An arginine sat on a strand of the binding site, its positive charge next in sequence to a hydrophobic leucine. It belonged to the target, a bacterial PI-PLC Y-box domain-containing protein, here paired with an antibody Fv. Every structure and outcome below was computed, not measured.

Target sequence: MDFNKKLMFEYKNYKGEVSLRHVYPQGIRYGSTEWHPEEQWLLKAWDYAKGDYREFAMKDILEFM

Starting antibody: VH: QVQLVQSGAEVKKPGSSVKVSCKASGGNFSGTIFSWVRQAPGQGLEWMGWIVFDEGITNYAQKFQGRVIITADESSNTAYMELNSLKSEDTAVYYCAKHGDYEIDDDDYTNNWNLDIWGQGTMVTVSS VL: DIVLTQTPLSLPVSLGDQASISCRSSQSVQDGNYDKELHWYLQKPGQSPKLLIYKVSNRFSGVPDRFSGSGSGTDFTLKISRVEAEDLGVYFCSQVSRGLRLTFGAGTKLELK

Co-folded model of the target and the binder:
């Protein structure tokens, strides 16, 4: 994963919905969130569509574009 | 209103290439996904690939991988489809079409994979 | 990739008939809402395709309420309650597959008897 460039990936959200995500990666951590209560690898990134930071469960990243 | 206007009809020889343009107007197309779809005479619709307009990231149907190049020019709001190594079976009307805008809710968003606005089509005839 | 099978391929009708067109996907829902990304288009003679129904059952702007879409899993249906002359043409379903690739059905030609 290149933290110096934008990423696009196919992502499965907590409802099981799949979408194309456009982000600028900030880092990864092992931990939990309100949305992902079990500890796991999380990608922190700026989400261009939301205009805010979000953490993505790395196990739910299906395919990078 | 959003409109997609395509370049004019073309007649090509086998083994040559064609590049069809699709100019978008009447909206903001940053982050918009555009597809190219073709239709051979008397046949159904065949998806060729899509592009994310502002990033230039593409996804191609397996059948066209290696022959199709889809590009976009943000400054002119124009997408392009280039098909190489033309054969007679590539004779078709080539459409560009815009995907619906993605929907955003409080914590997430979903894409729309429908094609809500279509260009008028460009006839490409490949004959010896 | 998903294969979409439309039946019938040709549907002869009289004006005023109810019409029903089927679209079956080769893959059932197991990865979120991809089968909910089932859309219907109408292509009238000499025209570009036009979006009719999106996400299974939502009528696109300007589409008359005689058109309805339904279905889930692998089986989807487009119904026209009372066919009018302007409804004649070829109907296509489409769906997105995993890997974000689109597929169209082969089409159903709605035509007069």
């Amino acid at each position: 994963m290149d933290f110096n460039k934008k990423l696009m990936f196919e992502y499965k959200n907590y409802k099981g919905e799949v979408s194309l995500r456009h982000v600028y990666p900030q880092g990864i951590r092992y931990g939990s969130t309100e949305w992902h209560p079990e500890e796991q690898w999380l990608l922190k990134a700026w989400d261009y569509a939301k205009g805010d930071y979000r953490e993505f469960a790395m196990k739910d990243i299906l395919e990078f574009m | 209103q959003v409109q997609l206007v395509q370049s004019g009809a073309e007649v090509k020889k086998p083994g040559s290439s064609v590049k069809v343009s699709c100019k978008a107007s009447g909206g903001n197309f940053s982050g918009t996904i555009f597809s190219w779809v073709r239709q051979a005479p008397g046949q159904g619709l065949e998806w060729m690939g899509w592009i994310v307009f502002d990033e230039g990231i593409t996804n191609y149907a397996q059948k066209f991988q290696g022959r199709v190049i889809i590009t976009a020019d943000e400054s002119s709001n124009t997408a392009y489809m280039e098909l190489n190594s033309l054969k007679s079976e590539d004779t078709a009307v080539y459409y560009c079409a815009k995907h619906g805008d993605y929907e955003i809710d409080d914590d997430d968003y979903t894409n729309n994979w429908n094609l809500d606005i279509w260009g008028q089509g460009t006839m490409v005839t490949v004959s010896s | 990739d998903i294969v979409l099978t439309q039946t019938p391929l040709s549907l002869p009708v009289s004006l005023g008939d109810q019409a029903s067109i089927s679209c079956r996907s080769s893959q059932s829902v197991q990865d979120g809402n991809y089968d909910k990304e089932l859309h219907w288009y109408l292509q009238k003679p000499g025209q570009s395709p036009k979006l009719l129904i999106y996400k299974v059952s939502n009528r696109f702007s300007g589409v008359p309420d005689r058109f309805s879409g339904s279905g889930s899993g692998t089986d989807f249906t487009l119904k026209i309650s009372r066919v009018e002359a302007e409804d004649l043409g070829v109907y296509f379903c489409s769906q997105v597959s995993r890997g974000l690739r689109l597929t169209f059905g082969a089409g159903t030609k709605l035509e007069l008897k």

Numbering ran sequentially along each chain; antibody residues are marked heavy or light, and all others are the target's. The acidic heavy CDR3 loop met that arginine, Arg21, along with Lys15 and Arg54. Heavy CDR2 covered Met8 and Leu20, and the light chain gathered around Glu10.

Trial 1 made heavy p.Val52Ile, where valine rested against Met8. The modelled interaction hardly changed, and the start remained the working design. Isoleucine still met Met8, but some contacts elsewhere disappeared, so the extra carbon apparently brought no net benefit.

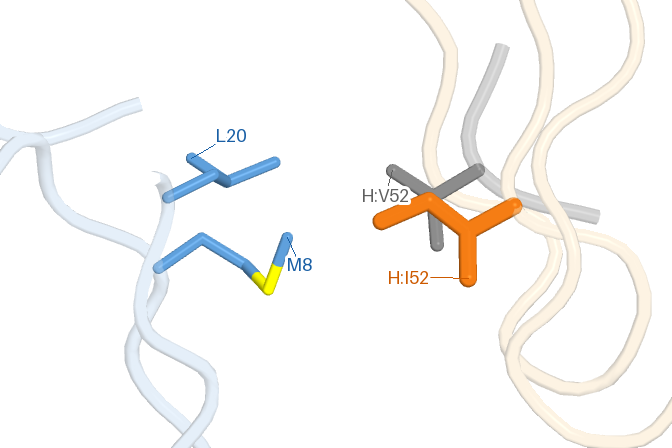
Heavy p.Val52Ile with Met8 and Leu20, showing the old side chain in gray, the new in orange and target residues in blue. Throughout, dashed lines are the polar contacts of just the one model drawn; the text counts only contacts that most of the models share.

In trial 2, heavy p.Asp107Glu lengthened an aspartate that lay against Trp35 and hydrogen-bonded through its backbone to Lys50 and Arg54. Predicted strength held about level, and the substitution was dropped. Glutamate retained only the Lys50 bond, suggesting that the other contacts contributed little.

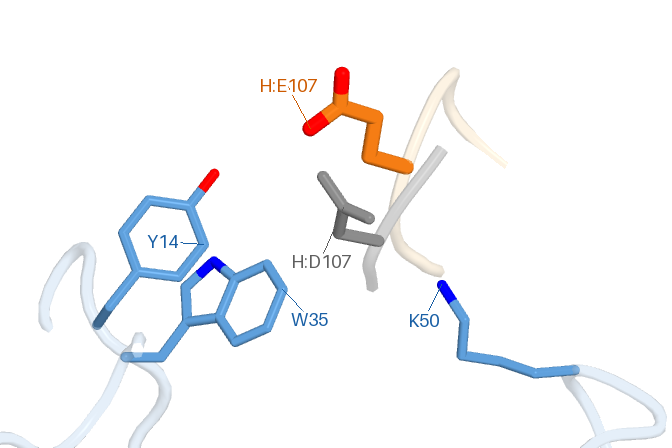
Heavy p.Asp107Glu with target Tyr14, Trp35 and Lys50.

Light p.Tyr34Ile, in trial 3, removed a tyrosine that touched Val18 and hydrogen-bonded to Glu10. The modelled interaction was about as strong as before, and tyrosine stayed. Isoleucine could not be placed reliably, leaving this tolerance unexplained.

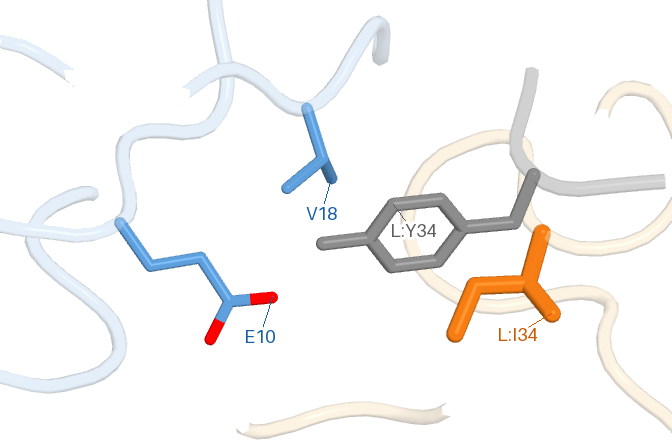
Light p.Tyr34Ile with target Glu10 and Val18.

Trial 4 introduced heavy p.Ile104Tyr, where isoleucine only grazed Ala49. The modelled interaction got stronger, and this became the working design. Tyrosine hydrogen-bonded to the Ala49 backbone, probably supplying reach and polarity that isoleucine lacked. Nearby, heavy Tyr109 exchanged its hydrogen bond to the Leu20 backbone for one to Asp47.

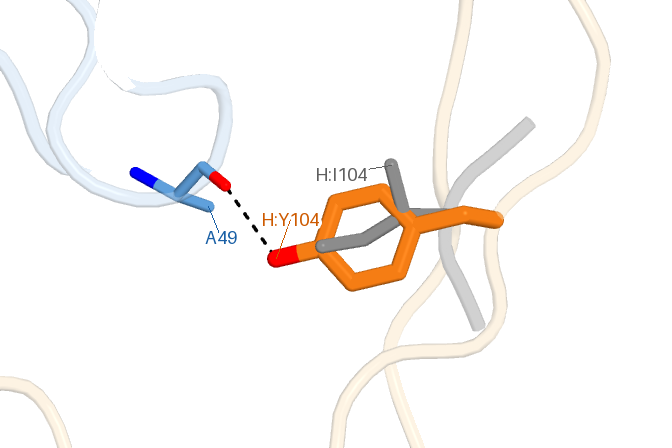
Heavy p.Ile104Tyr beside target Ala49.

Trial 5 combined heavy p.Asp107Gln, heavy p.Thr110Asp and light p.Gly99Lys. The aspartate had contacted Trp35 and Lys50, the threonine had lain against Glu17 and Ser19, and the glycine had skimmed Glu10, Glu63 and Met65. Together they weakened the modelled interaction and were discarded. The new residues' positions were uncertain. An acid beside Glu17 might have been repelled, but no single cause was isolated.

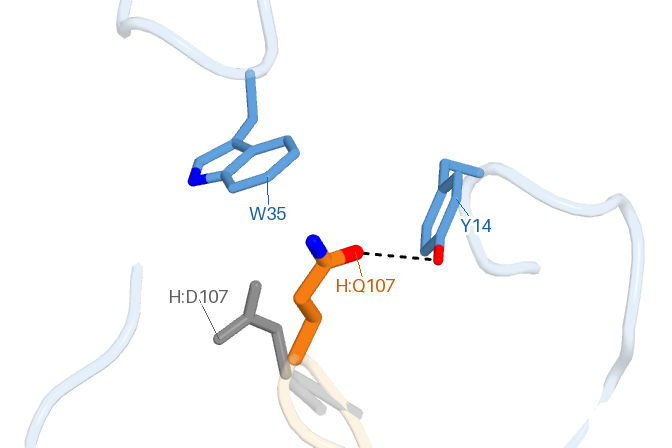
Heavy p.Asp107Gln with target Tyr14 and Trp35.

Heavy p.Ile57Leu, p.Asn59Ala and p.Asp108Glu came together in trial 6. The isoleucine had touched Met8 and the asparagine had brushed Met65, while the aspartate had hydrogen-bonded to Asn13 and formed salt bridges with Arg21 and Arg54. The modelled interaction got weaker, so none was kept. No replacement had a dependable placement. Glutamate preserved the charge but may have been too long for the arginines, although either companion could also have been responsible.

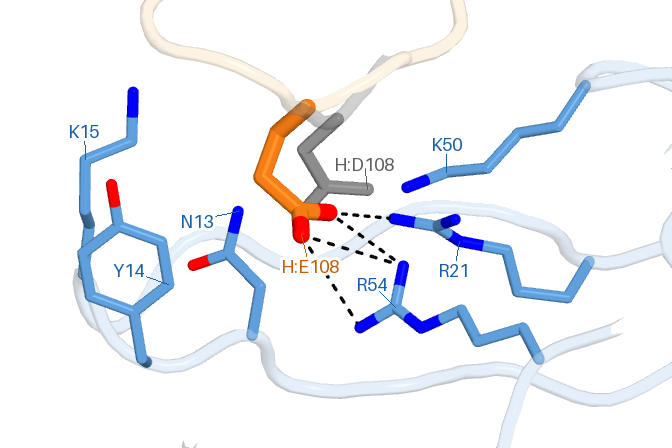
Heavy p.Asp108Glu among target residues including Asn13, Arg21 and Arg54.

Trial 7 shortened the isoleucine against Met8 with heavy p.Ile57Val. Little changed in predicted strength, and the working design stood. Valine still reached Met8, which suggested that the missing carbon was dispensable, and light Asp31 gained contact with Lys12.

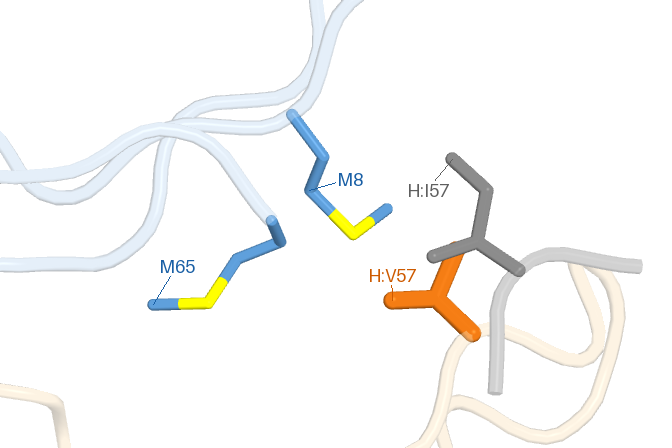
Heavy p.Ile57Val with target Met8 and Met65.

In trial 8, heavy p.Asn111Leu replaced an asparagine that lay along Ser19 and Leu20 and hydrogen-bonded to the Leu20 backbone. The modelled interaction stayed much the same, and leucine was not adopted. Its own backbone bonded to Ser19, while light Arg98 gained a salt bridge with Glu10, perhaps offsetting the loss of the amide.

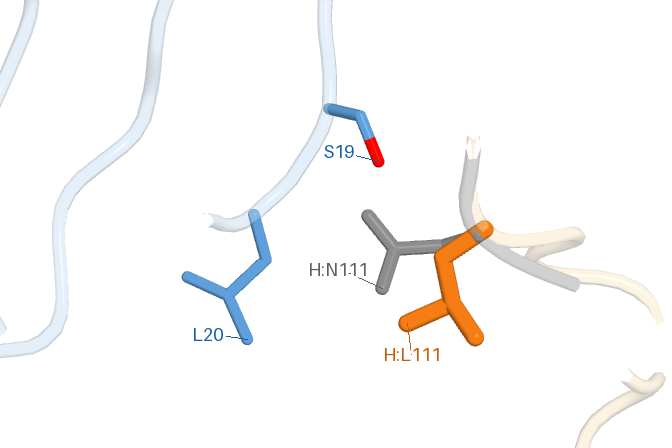
Heavy p.Asn111Leu with target Ser19 and Leu20.

Trial 9 made heavy p.Asp108Trp alone, at the aspartate linking Asn13, Arg21 and Arg54. A weaker modelled interaction followed, and aspartate was retained. Where the tryptophan settled was unclear, but a bulky neutral ring could not replace the salt bridges, which likely explained the loss.

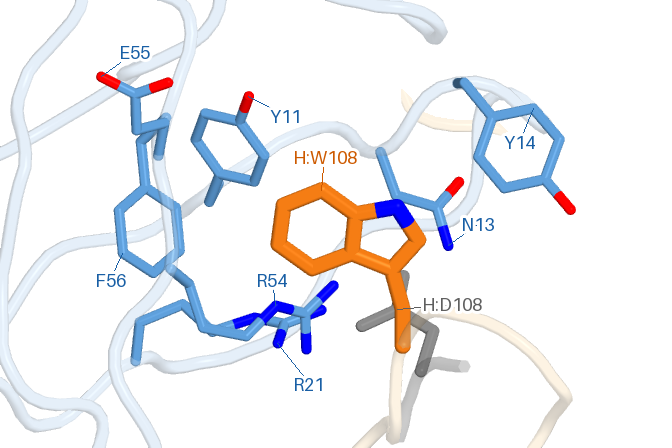
Heavy p.Asp108Trp among target residues including Asn13, Arg21 and Arg54.

Heavy p.Val52Phe, in trial 10, changed the valine resting on Met8. The modelled interaction strengthened, and phenylalanine joined the working design. Its ring touched both Met8 and His22, apparently spanning a surface that neither valine nor isoleucine could cover. Elsewhere, light Asn33 reached Glu17 and heavy Tyr109 lost its backbone bond to Arg21.

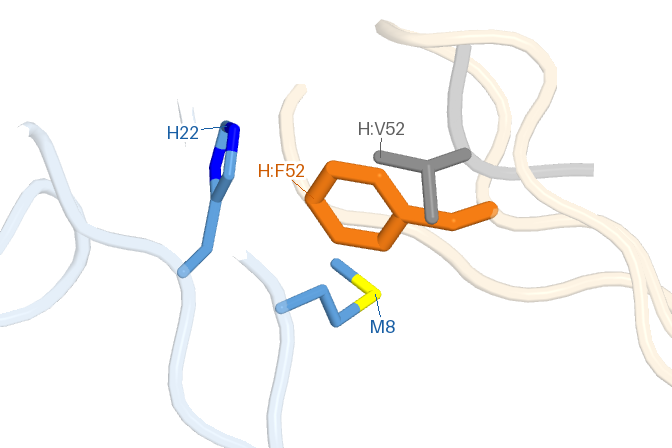
Heavy p.Val52Phe with target Met8 and His22.

Trial 11 grouped heavy p.Phe52Tyr, heavy p.Asp108Asn and light p.Ser97Phe. The phenylalanine had covered Met8 and His22, the aspartate had held Asn13, Arg21 and Arg54, and the serine had no lasting target contact. The modelled interaction became far weaker, and the set was rejected. Tyrosine kept the packing and hydrogen-bonded to His22, while heavy Glu55 lost its own bond there. Asparagine only hydrogen-bonded to Arg21, and light Phe97 found no stable partner. Losing the salt bridges was a plausible cause, though not a separately tested one.

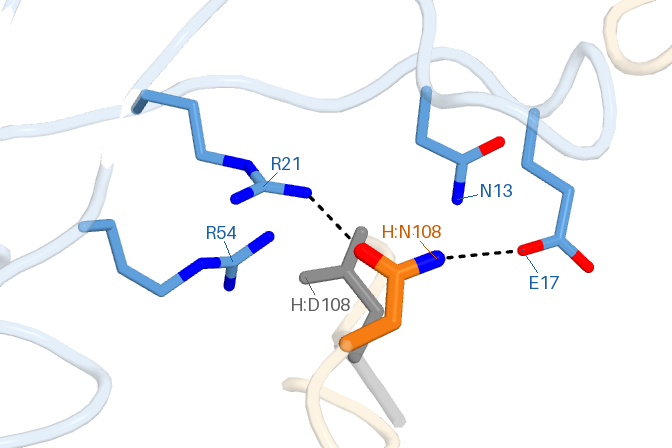
Heavy p.Asp108Asn with target Asn13, Glu17, Arg21 and Arg54.

Trial 12 joined heavy p.Ile57Val, at the Met8 contact, to light p.Gln30Val and light p.Val96Leu, where neither old residue consistently met the target. This strengthened the modelled interaction, and all were carried forward. Heavy Val57 touched Met8 and Met65, light Leu96 grazed Val18, and heavy Tyr109 regained its Arg21 bond. Hydrophobic fit may have improved, but the heavy valine alone had made little difference earlier, so credit went to the combination.

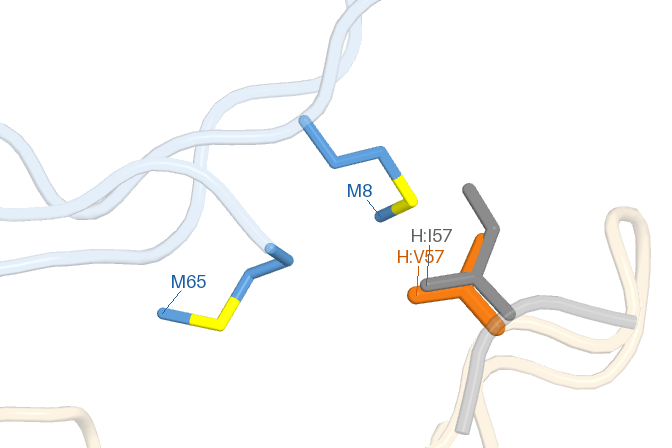
Heavy p.Ile57Val beside target Met8 and Met65.

Light p.Glu37Gln, in trial 13, neutralized a glutamate with no persistent target contact. Predicted strength was essentially unchanged, and glutamate remained. Glutamine found no partner either, so the charge probably mattered little there.

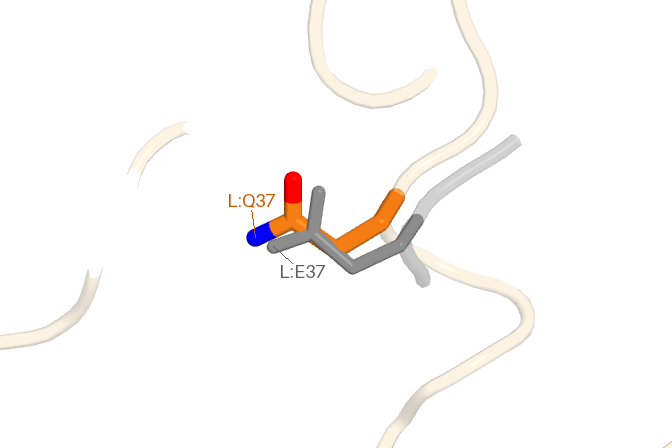
Light p.Glu37Gln, with no target residue near enough to draw.

Trial 14 brought heavy p.Phe52Trp, heavy p.Tyr109Trp and light p.Gly99Glu. The phenylalanine had lain over Met8 and His22; the tyrosine had touched Ala49 and bonded to Arg21 and Asp47; the glycine backbone had bonded to Glu10. The modelled interaction weakened sharply, and the working design stood. Heavy Trp52 extended to Leu7 while heavy Glu55 lost His22, heavy Trp109 gained Lys50 but lost Asp47, and light Glu99 held no steady contact. Oversized rings or repulsion from Glu10 could each have contributed.

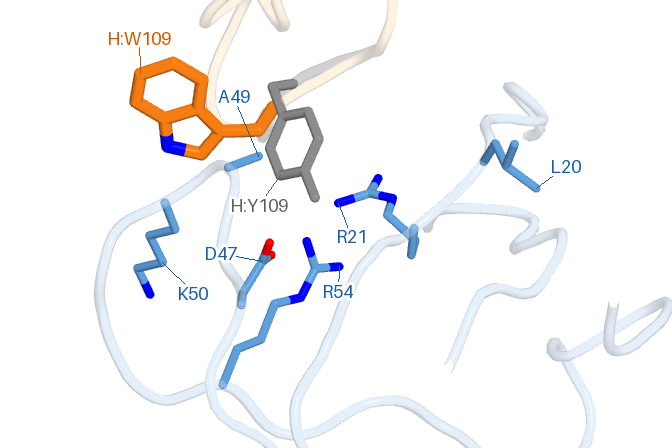
Heavy p.Tyr109Trp among target residues including Arg21, Asp47, Ala49 and Lys50.

Trial 15 comprised heavy p.Phe53Leu, heavy p.Tyr102Leu and light p.Val29Arg. Of the old residues, only the tyrosine had consistently touched the target, at Ala49. The modelled interaction grew stronger, and all entered the working design. Heavy Leu102 merely brushed Ala49 and the others made no lasting contact, but light Asn33 gained a backbone-to-backbone hydrogen bond with Gly16. Direct contacts did not explain the gain; a shift in loop shape might have.

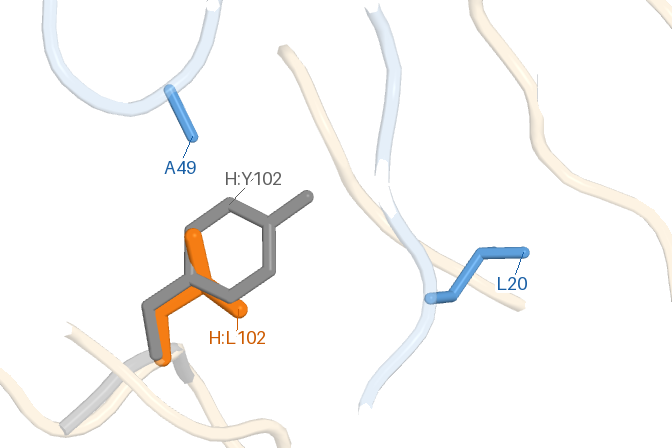
Heavy p.Tyr102Leu with target Leu20 and Ala49.

In trial 16, heavy p.Asp105Gln removed an acid salt-bridged to Lys15. The modelled interaction barely moved, and aspartate stayed. Glutamine made no stable contact, but heavy Asp106 took over Lys15 and heavy Asp107 paired with Lys50, so neighbouring acids seemingly compensated.

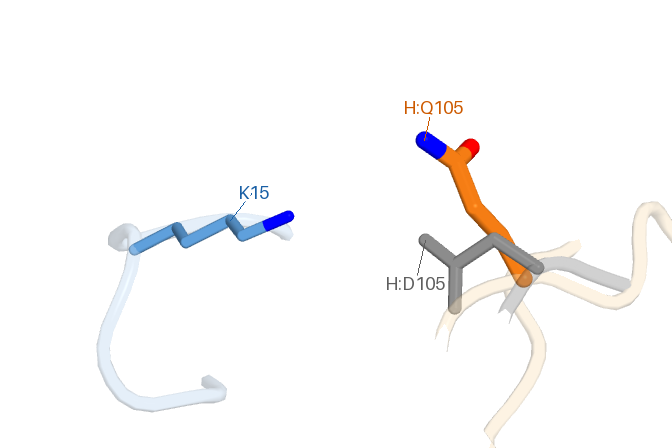
Heavy p.Asp105Gln with target Lys15.

Trial 17 made light p.Arg98Lys, where arginine hydrogen-bonded to the Leu62 backbone. Predicted strength was again similar, and lysine was not kept. It only skimmed Glu10, implying that the Leu62 bond was a modest contributor.

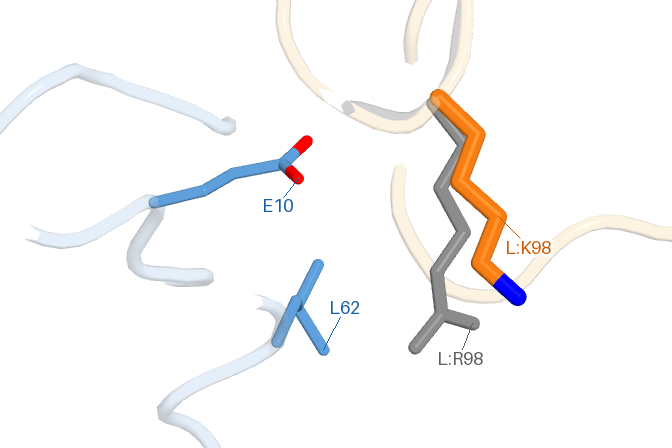
Light p.Arg98Lys with target Glu10 and Leu62.

The best design was therefore that of trial 15, with a confidently predicted interface and a far stronger modelled interaction than the start. It carried heavy p.Val52Phe, p.Phe53Leu, p.Ile57Val, p.Tyr102Leu and p.Ile104Tyr, with light p.Val29Arg, p.Gln30Val and p.Val96Leu.

Final antibody: VH: QVQLVQSGAEVKKPGSSVKVSCKASGGNFSGTIFSWVRQAPGQGLEWMGWIFLDEGVTNYAQKFQGRVIITADESSNTAYMELNSLKSEDTAVYYCAKHGDLEYDDDDYTNNWNLDIWGQGTMVTVSS VL: DIVLTQTPLSLPVSLGDQASISCRSSQSRVDGNYDKELHWYLQKPGQSPKLLIYKVSNRFSGVPDRFSGSGSGTDFTLKISRVEAEDLGVYFCSQLSRGLRLTFGAGTKLELK

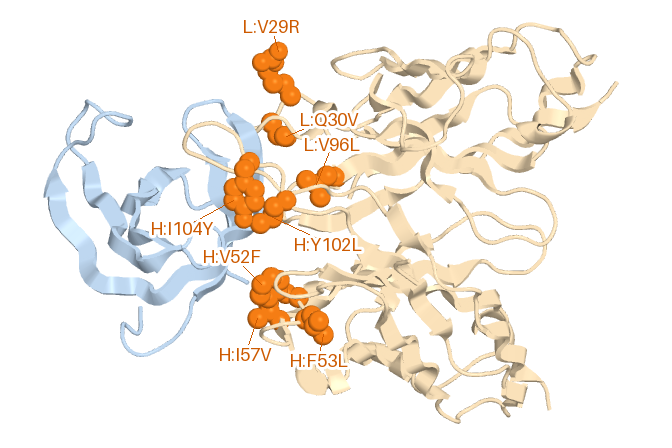
The final complex, with the target pale blue, the antibody pale orange and side chains that differ from the start as orange spheres.

For this target, the predictions favored a short acid at heavy position 108, facing Arg21 and Arg54; every design that replaced it fared worse, though only tryptophan was tested alone. They also favored phenylalanine at heavy 52 across Met8 and His22, and tyrosine at heavy 104 reaching the Ala49 backbone. The preferred design kept heavy Tyr109 against Arg21 and Asp47, a compact hydrophobic residue at heavy 57, and heavy Trp50 and light Leu100 over Leu20 and Met65, although that last pair was never varied.

Single substitutions at heavy 105, 107 and 111 and light 34, 37 and 98 were tolerated without predicted gain. The predictions argued mainly against giving up heavy Asp108 and, more tentatively because the changes came in groups, against tryptophan at heavy 52 or 109, an acid at heavy 110, or a charged side chain in place of light Gly99.